# Designing a nanobody against a bacterial HEPN domain-containing protein

Target, a bacterial HEPN domain-containing protein: MQKTIDYWLEEAEEASKVADHLFEKKDFSYSLFFGHLAVEKIIKAIYIKKRNEHAPQIHNLVRLAEQAGIALSAEQKETLIIITAFNLESRYPDEKRSFRIKCTEQYTKVELTKIREVIKWLKSIMQS

Starting nanobody, numbered sequentially along its chain: QVQLAESGGGLVQAGGSLRLSCAASGRTLGILTMGWFRQAPGKERDFVAGIWVPGGITYYADSVKGRFTITRDNYKNTLYLQMDSLKPEDTAVYYCKGLGLYEDEPDIVEVWGQGTLVTVSS

The two are predicted to dock like this:
């Protein structure tokens, strides 16, 4: 299972790098989409480390985190709900267009900062 | 799951006003978006107005900007569409839509109401 954990951690790091590059290129909605993928992939790595099982196909980050045995405060739960919404870029055509309009540079910078804080927190859980 | 129920449709003369309501009930981890869509006879369903529930950011189709106002009452879990300066081309069945997260669901869940008819006569 360690190779599978390393795979998800490597995938998360690649997604985070892509999110940063997309922000620099002003592709703001895609930047947030990849930021959410990085969070999802780290939670999958935690799931595998704690459960010694392959991670489930769950995109609801609150549900995935709870199944991985991560204790969530009310604030952390709200943050994961918001980050889960960035998946709208890939799946919901009616909302995709409005999501792209919503993703200004200022909005995206704020949300990416929150995503980076979540990633740091999740990585600390991986190391404990 | 959240259930959506629209009300407030009816017959109105051009230039008039109507207020649509969409009551949301049921359990959810959080509602991500709510919005109004409409379908005129023989046409595809079109976006009208939406709100991102976190942050309260609203957005509108160009055809209704300045005439329609979307609002949400968080305490009553009710979405409203104030429709002013109505035109015959606004005649349609209006649908409420929500995207939300639920404890028992692995993905974002899309929910629609049953629709309410708005008829605007000349």

All structures and outcomes here are unverified predictions, computed rather than measured.

## The three CDR loops

The first mutant was L29V+Y102L+I108Y. Binder L29 had rested on target V62, Y102 had made a backbone hydrogen bond to target N60, and I108 had lain against target T84, L88 and Y92. The model expected greatly diminished binding and found no reliable pose. Tyrosine may have crowded position 108, but no replacement could be singled out.

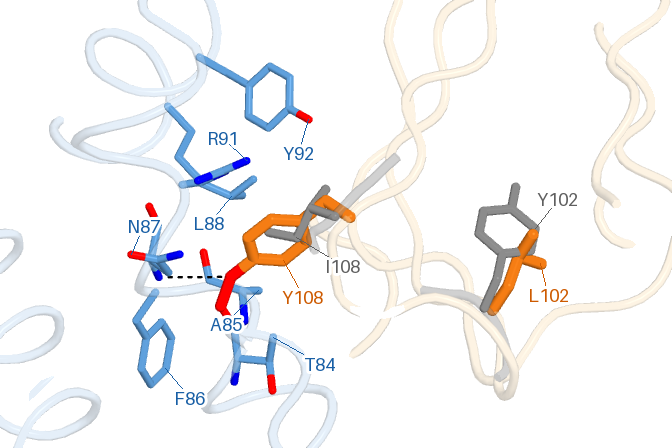
I108Y and Y102L near target T84, L88 and Y92, with old side chains gray, new ones orange and target residues blue. Dashes in these pictures mark polar contacts in a single prediction; the text counts only contacts that most of the models share.

W52I replaced a CDR2 tryptophan that had leaned on target L88, F99 and K102. The predicted bond with the target was weaker than in the running best, still the starting design. The pose became uncertain, perhaps because a short, β-branched side chain fitted this largely nonpolar patch poorly.

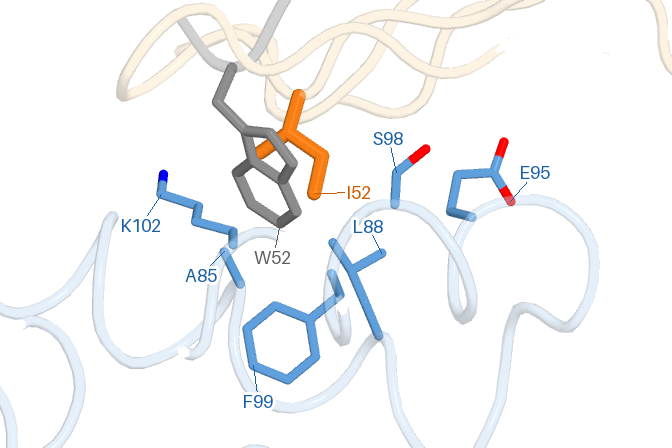
W52I near target L88, F99 and K102.

W52R+I57N+Y59L changed the same tryptophan, along with I57, which had grazed target K102, and Y59, which had hydrogen-bonded to target S98. This mutant was thought to be far less able to bind. No dependable complex emerged; one possible cost was placing arginine near the like-charged target K102.

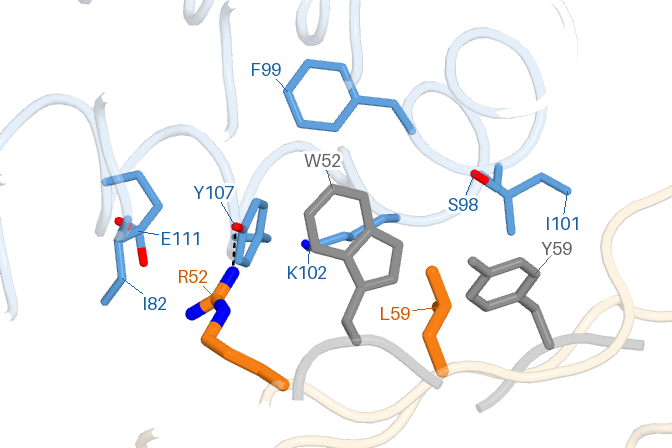
W52R and Y59L near target S98, F99 and K102.

L29E+L101T replaced two leucines, the first touching target V62 and the second target N60, I81 and T84. Versus the running best, it was probably a much weaker binder. The model could not place it reliably, plausibly because both nonpolar contacts had become more polar.

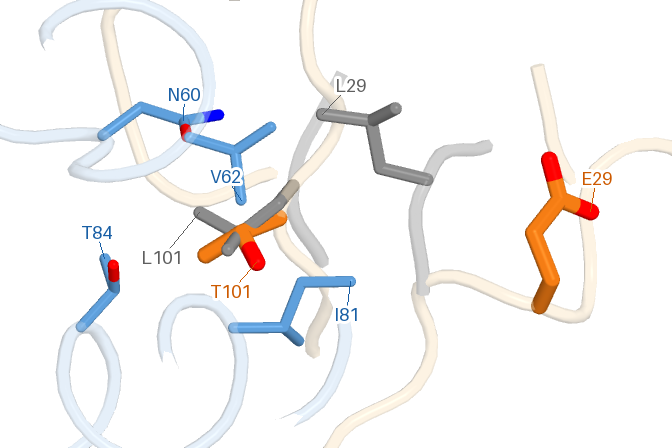
L101T and L29E near target N60, V62, I81 and T84.

## The interface margins and their neighbours

In T33S+G100V, binder T33 had only brushed target L88 and E95, and G100 had lacked a steady partner. With both replacements applied, binding was presumably enhanced, and this became the running best. S33 skimmed target E95 and V100 still had no steady contact, while the binder lost a hydrogen bond to target S98 and a salt bridge to target D94. The contacts did not explain the gain, though valine may have stiffened CDR3.

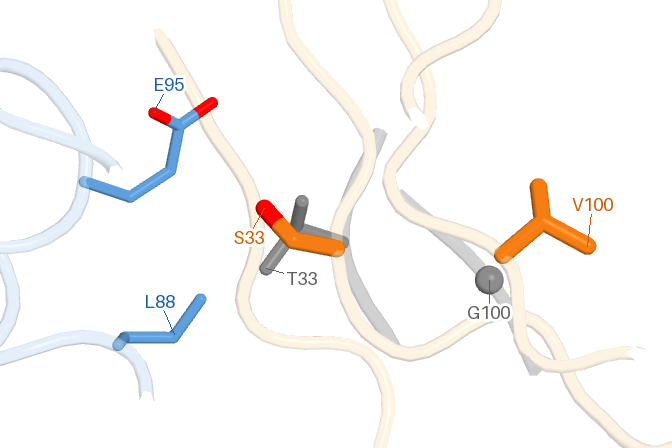
T33S and G100V near target L88 and E95.

Next came Y59K+D107P+E110L. Binder Y59 had lain on target S98 and K102, D107 had touched target H59 and paired with target R91, and E110 had grazed target Y92. The model expected sharply diminished binding and offered no trustworthy pose. Proline could form no salt bridge and may have bent the loop, although the other replacements could also have contributed.

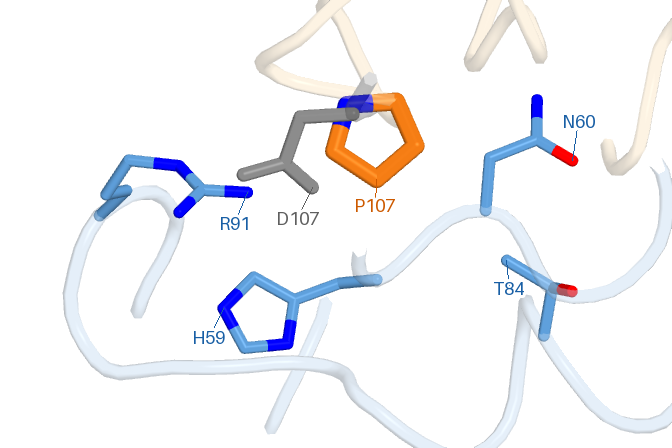
D107P near target H59, N60 and R91.

T58Y+Y102V altered two residues whose backbones had hydrogen-bonded to the target's K102 and N60, respectively. Its predicted bond was far weaker than that of the running best. The pose was unresolved, perhaps because the new side chains disturbed the loop shapes supporting those bonds.

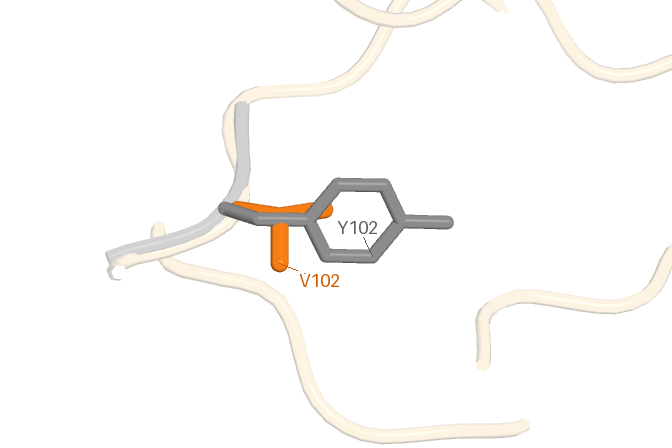
Y102V, with no target residue close enough to be drawn.

## CDR2 and the surface around target L88

In W52G+T58I+L99E, binder W52 had covered target A85, L88 and F99 and hydrogen-bonded to target Y107. Binder T58 had bonded to target K102, and L99 had met target L88, Y92 and E95. The mutant was thought to be much less able to bind, and it had no credible pose. Removing the side chain at 52 may have left a gap.

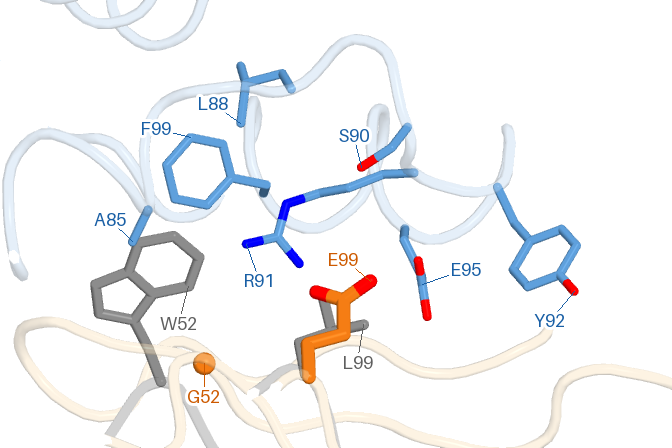
W52G and L99E near target A85, L88, Y92 and F99.

T58A changed only the threonine whose backbone had bonded to target K102. It was probably about as good a binder as the running best, which was retained. Alanine made no steady contact, suggesting that the bond was dispensable in this setting.

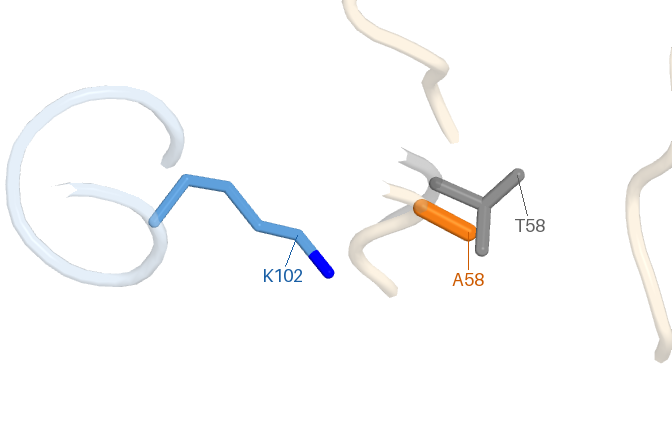
T58A near target K102.

L32I+I57V+K97R made three conservative replacements. Binder L32 had touched target I81 and A85, I57 had met target K102, and K97 had formed a salt bridge with target E95. Binding was presumably much reduced. No clear pose remained, hinting that shape mattered even where chemical character was preserved.

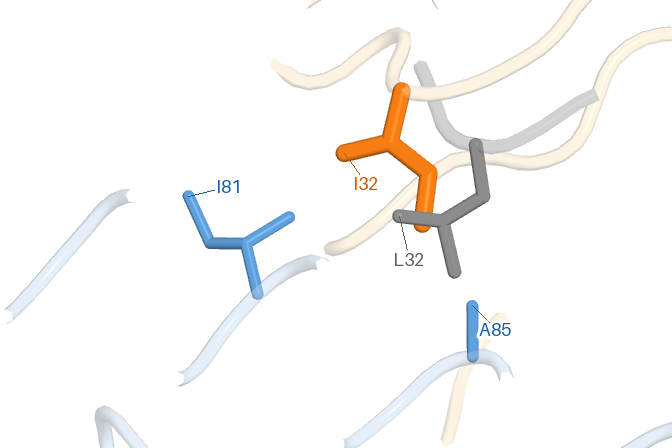
L32I near target I81 and A85.

W52L+T58I+L99D returned to W52, with its contacts to target A85, L88, F99 and Y107, T58, with its bond to target K102, and L99, which lay on target L88, Y92 and E95. The model expected greatly improved binding, making this the running best.

The pose shifted. Binder L52 only brushed target A85 and E89, I58 had no steady partner, and D99 touched target L88. Salt bridges to target E95 and R91 disappeared, but binder L32 reached target T84, and binder P54 gained contact with target A85 and a backbone hydrogen bond to target Y107. The benefit may have come from this reseating, and no single replacement could be credited.

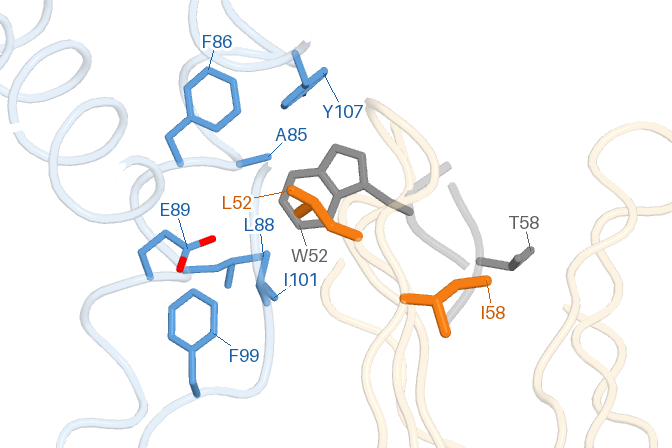
W52L and T58I near target A85, L88, E89 and F99.

## CDR3 beside target N60

Y102S replaced the tyrosine whose backbone had bonded to target N60. The predicted bond with the target was much weaker than in the running best, and the pose became unreliable. Serine offers the same backbone groups, so the ring may have been supporting the loop's shape.

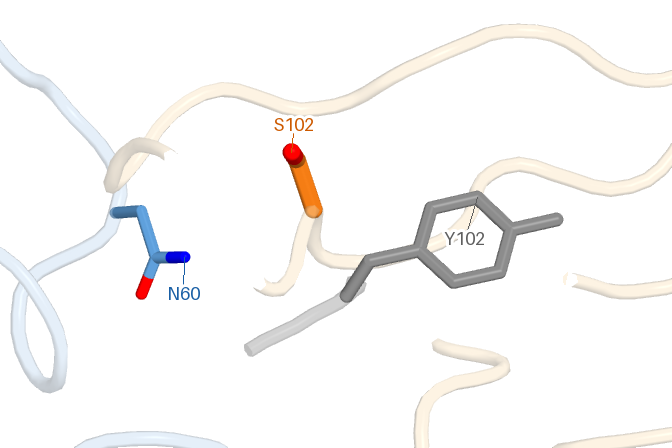
Y102S near target N60, laid onto the earlier design's pose.

In L101Q+Y102E+D104Q, binder L101 had rested on target N60, I81 and T84, Y102 had bonded to target N60, and D104 had grazed target R63. The mutant was thought to be far less able to bind and could not be placed with confidence. Losing the tyrosine might have sufficed, though a polar residue at 101 could have added to the cost.

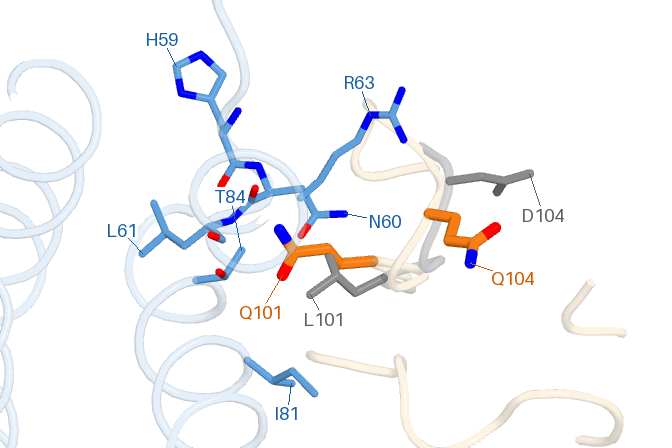
L101Q and D104Q near target N60, R63, I81 and T84, laid onto the earlier design's pose.

## CDR2 beside target K102 and Y107

I57V trimmed one carbon from a side chain that had touched target K102, C103 and Y107. It was probably a weaker binder than the running best. Valine no longer reached target C103, and binder P54 left target A85, suggesting that the extra carbon had helped seat CDR2.

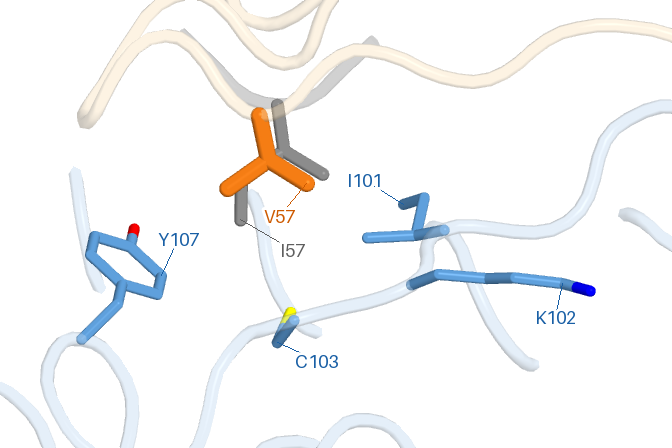
I57V near target K102, C103 and Y107.

P54M+I57L+L101I changed that isoleucine together with P54, which had met target I82, A85 and Y107, and L101, which had met target N60, I81 and T84. Binding was presumably greatly reduced. Binder I101 kept those partners and L57 touched target F99 and C103, but M54 retained only target I82. Losing proline's rigidity and the bond to target Y107 was one plausible cause.

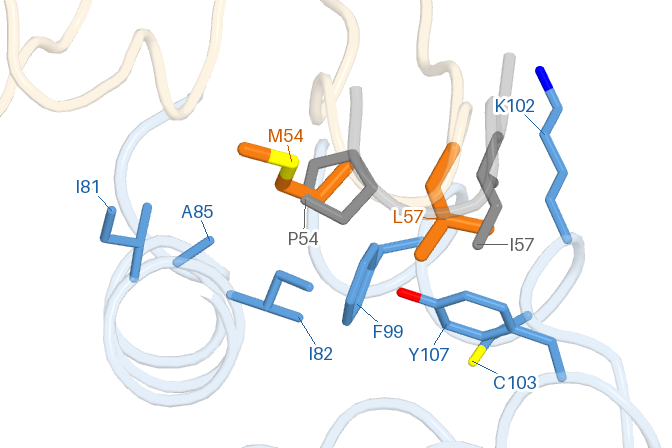
I57L and P54M near target I82, F99, C103 and Y107.

I58T restored threonine where binder I58 had made no steady contact. The model expected improved binding, and this became the running best. The backbone bond to target K102 returned, binder L52 reached target F99, and framework F47 met target D94 and E95, although binder I57 left target C103. Since the bond had seemed dispensable earlier, the gain may have reflected this wider adjustment.

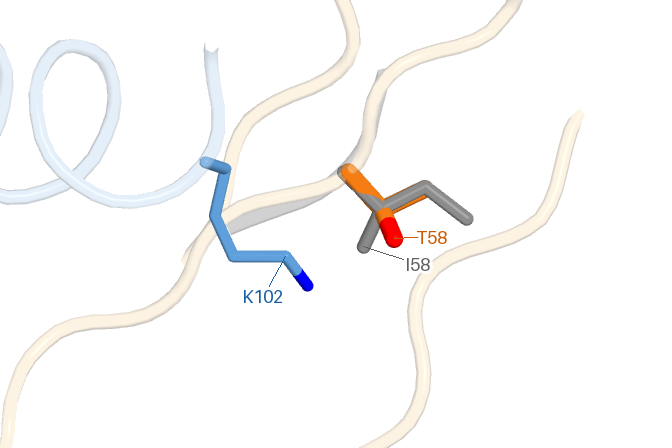
I58T near target K102.

## CDR3 at target H59

D107L replaced an aspartate that had rested on target H59 and hydrogen-bonded to its backbone. The predicted bond with the target was far weaker than in the running best. Leucine still touched target H59, but its side chain could not hydrogen-bond. Binder P54 also lost its bond to target Y107, and binder D99 and I108 left target L88, suggesting that the aspartate had helped position the whole interface.

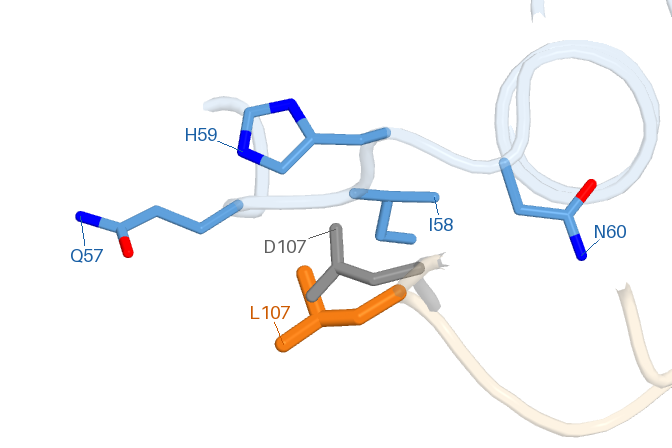
D107L near target I58, H59 and N60.

## What this target wants from a binder

The best design overall carried T33S+W52L+L99D+G100V and was predicted to bind far better than the starting nanobody.

Final sequence: QVQLAESGGGLVQAGGSLRLSCAASGRTLGILSMGWFRQAPGKERDFVAGILVPGGITYYADSVKGRFTITRDNYKNTLYLQMDSLKPEDTAVYYCKGDVLYEDEPDIVEVWGQGTLVTVSS

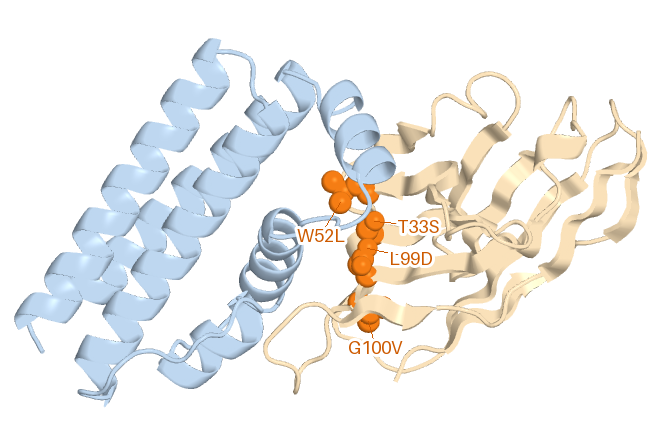
The whole final complex, with the target pale blue, the binder pale orange and side chains that differ from the start as orange spheres.

The predictions favor a CDR3 whose backbone bonds to target H59, N60 and R63. Single replacements supported an aromatic tyrosine at binder position 102 and a hydrogen-bond acceptor, aspartate, at 107. Nonpolar binder residues L32, L101 and I108 covered the patch formed by target I81, T84, A85 and L88, and binder L29 met target V62, though these were changed only in combinations.

In CDR2, the predictions favor the full length of isoleucine at 57 and threonine over isoleucine at 58, with binder L52, P54 and Y59 completing the contact around target F99, K102 and Y107. Binder L52 and D99 were supported only together. Salt bridges from binder K97 and E110 to target E95 and R91 were present at the end, but predicted binding had twice improved while salt bridges were lost.

The predictions argue against removing the ring at binder position 102, putting leucine at 107 or shortening 57, and, less certainly, against making the leucines at 29 and 101 polar.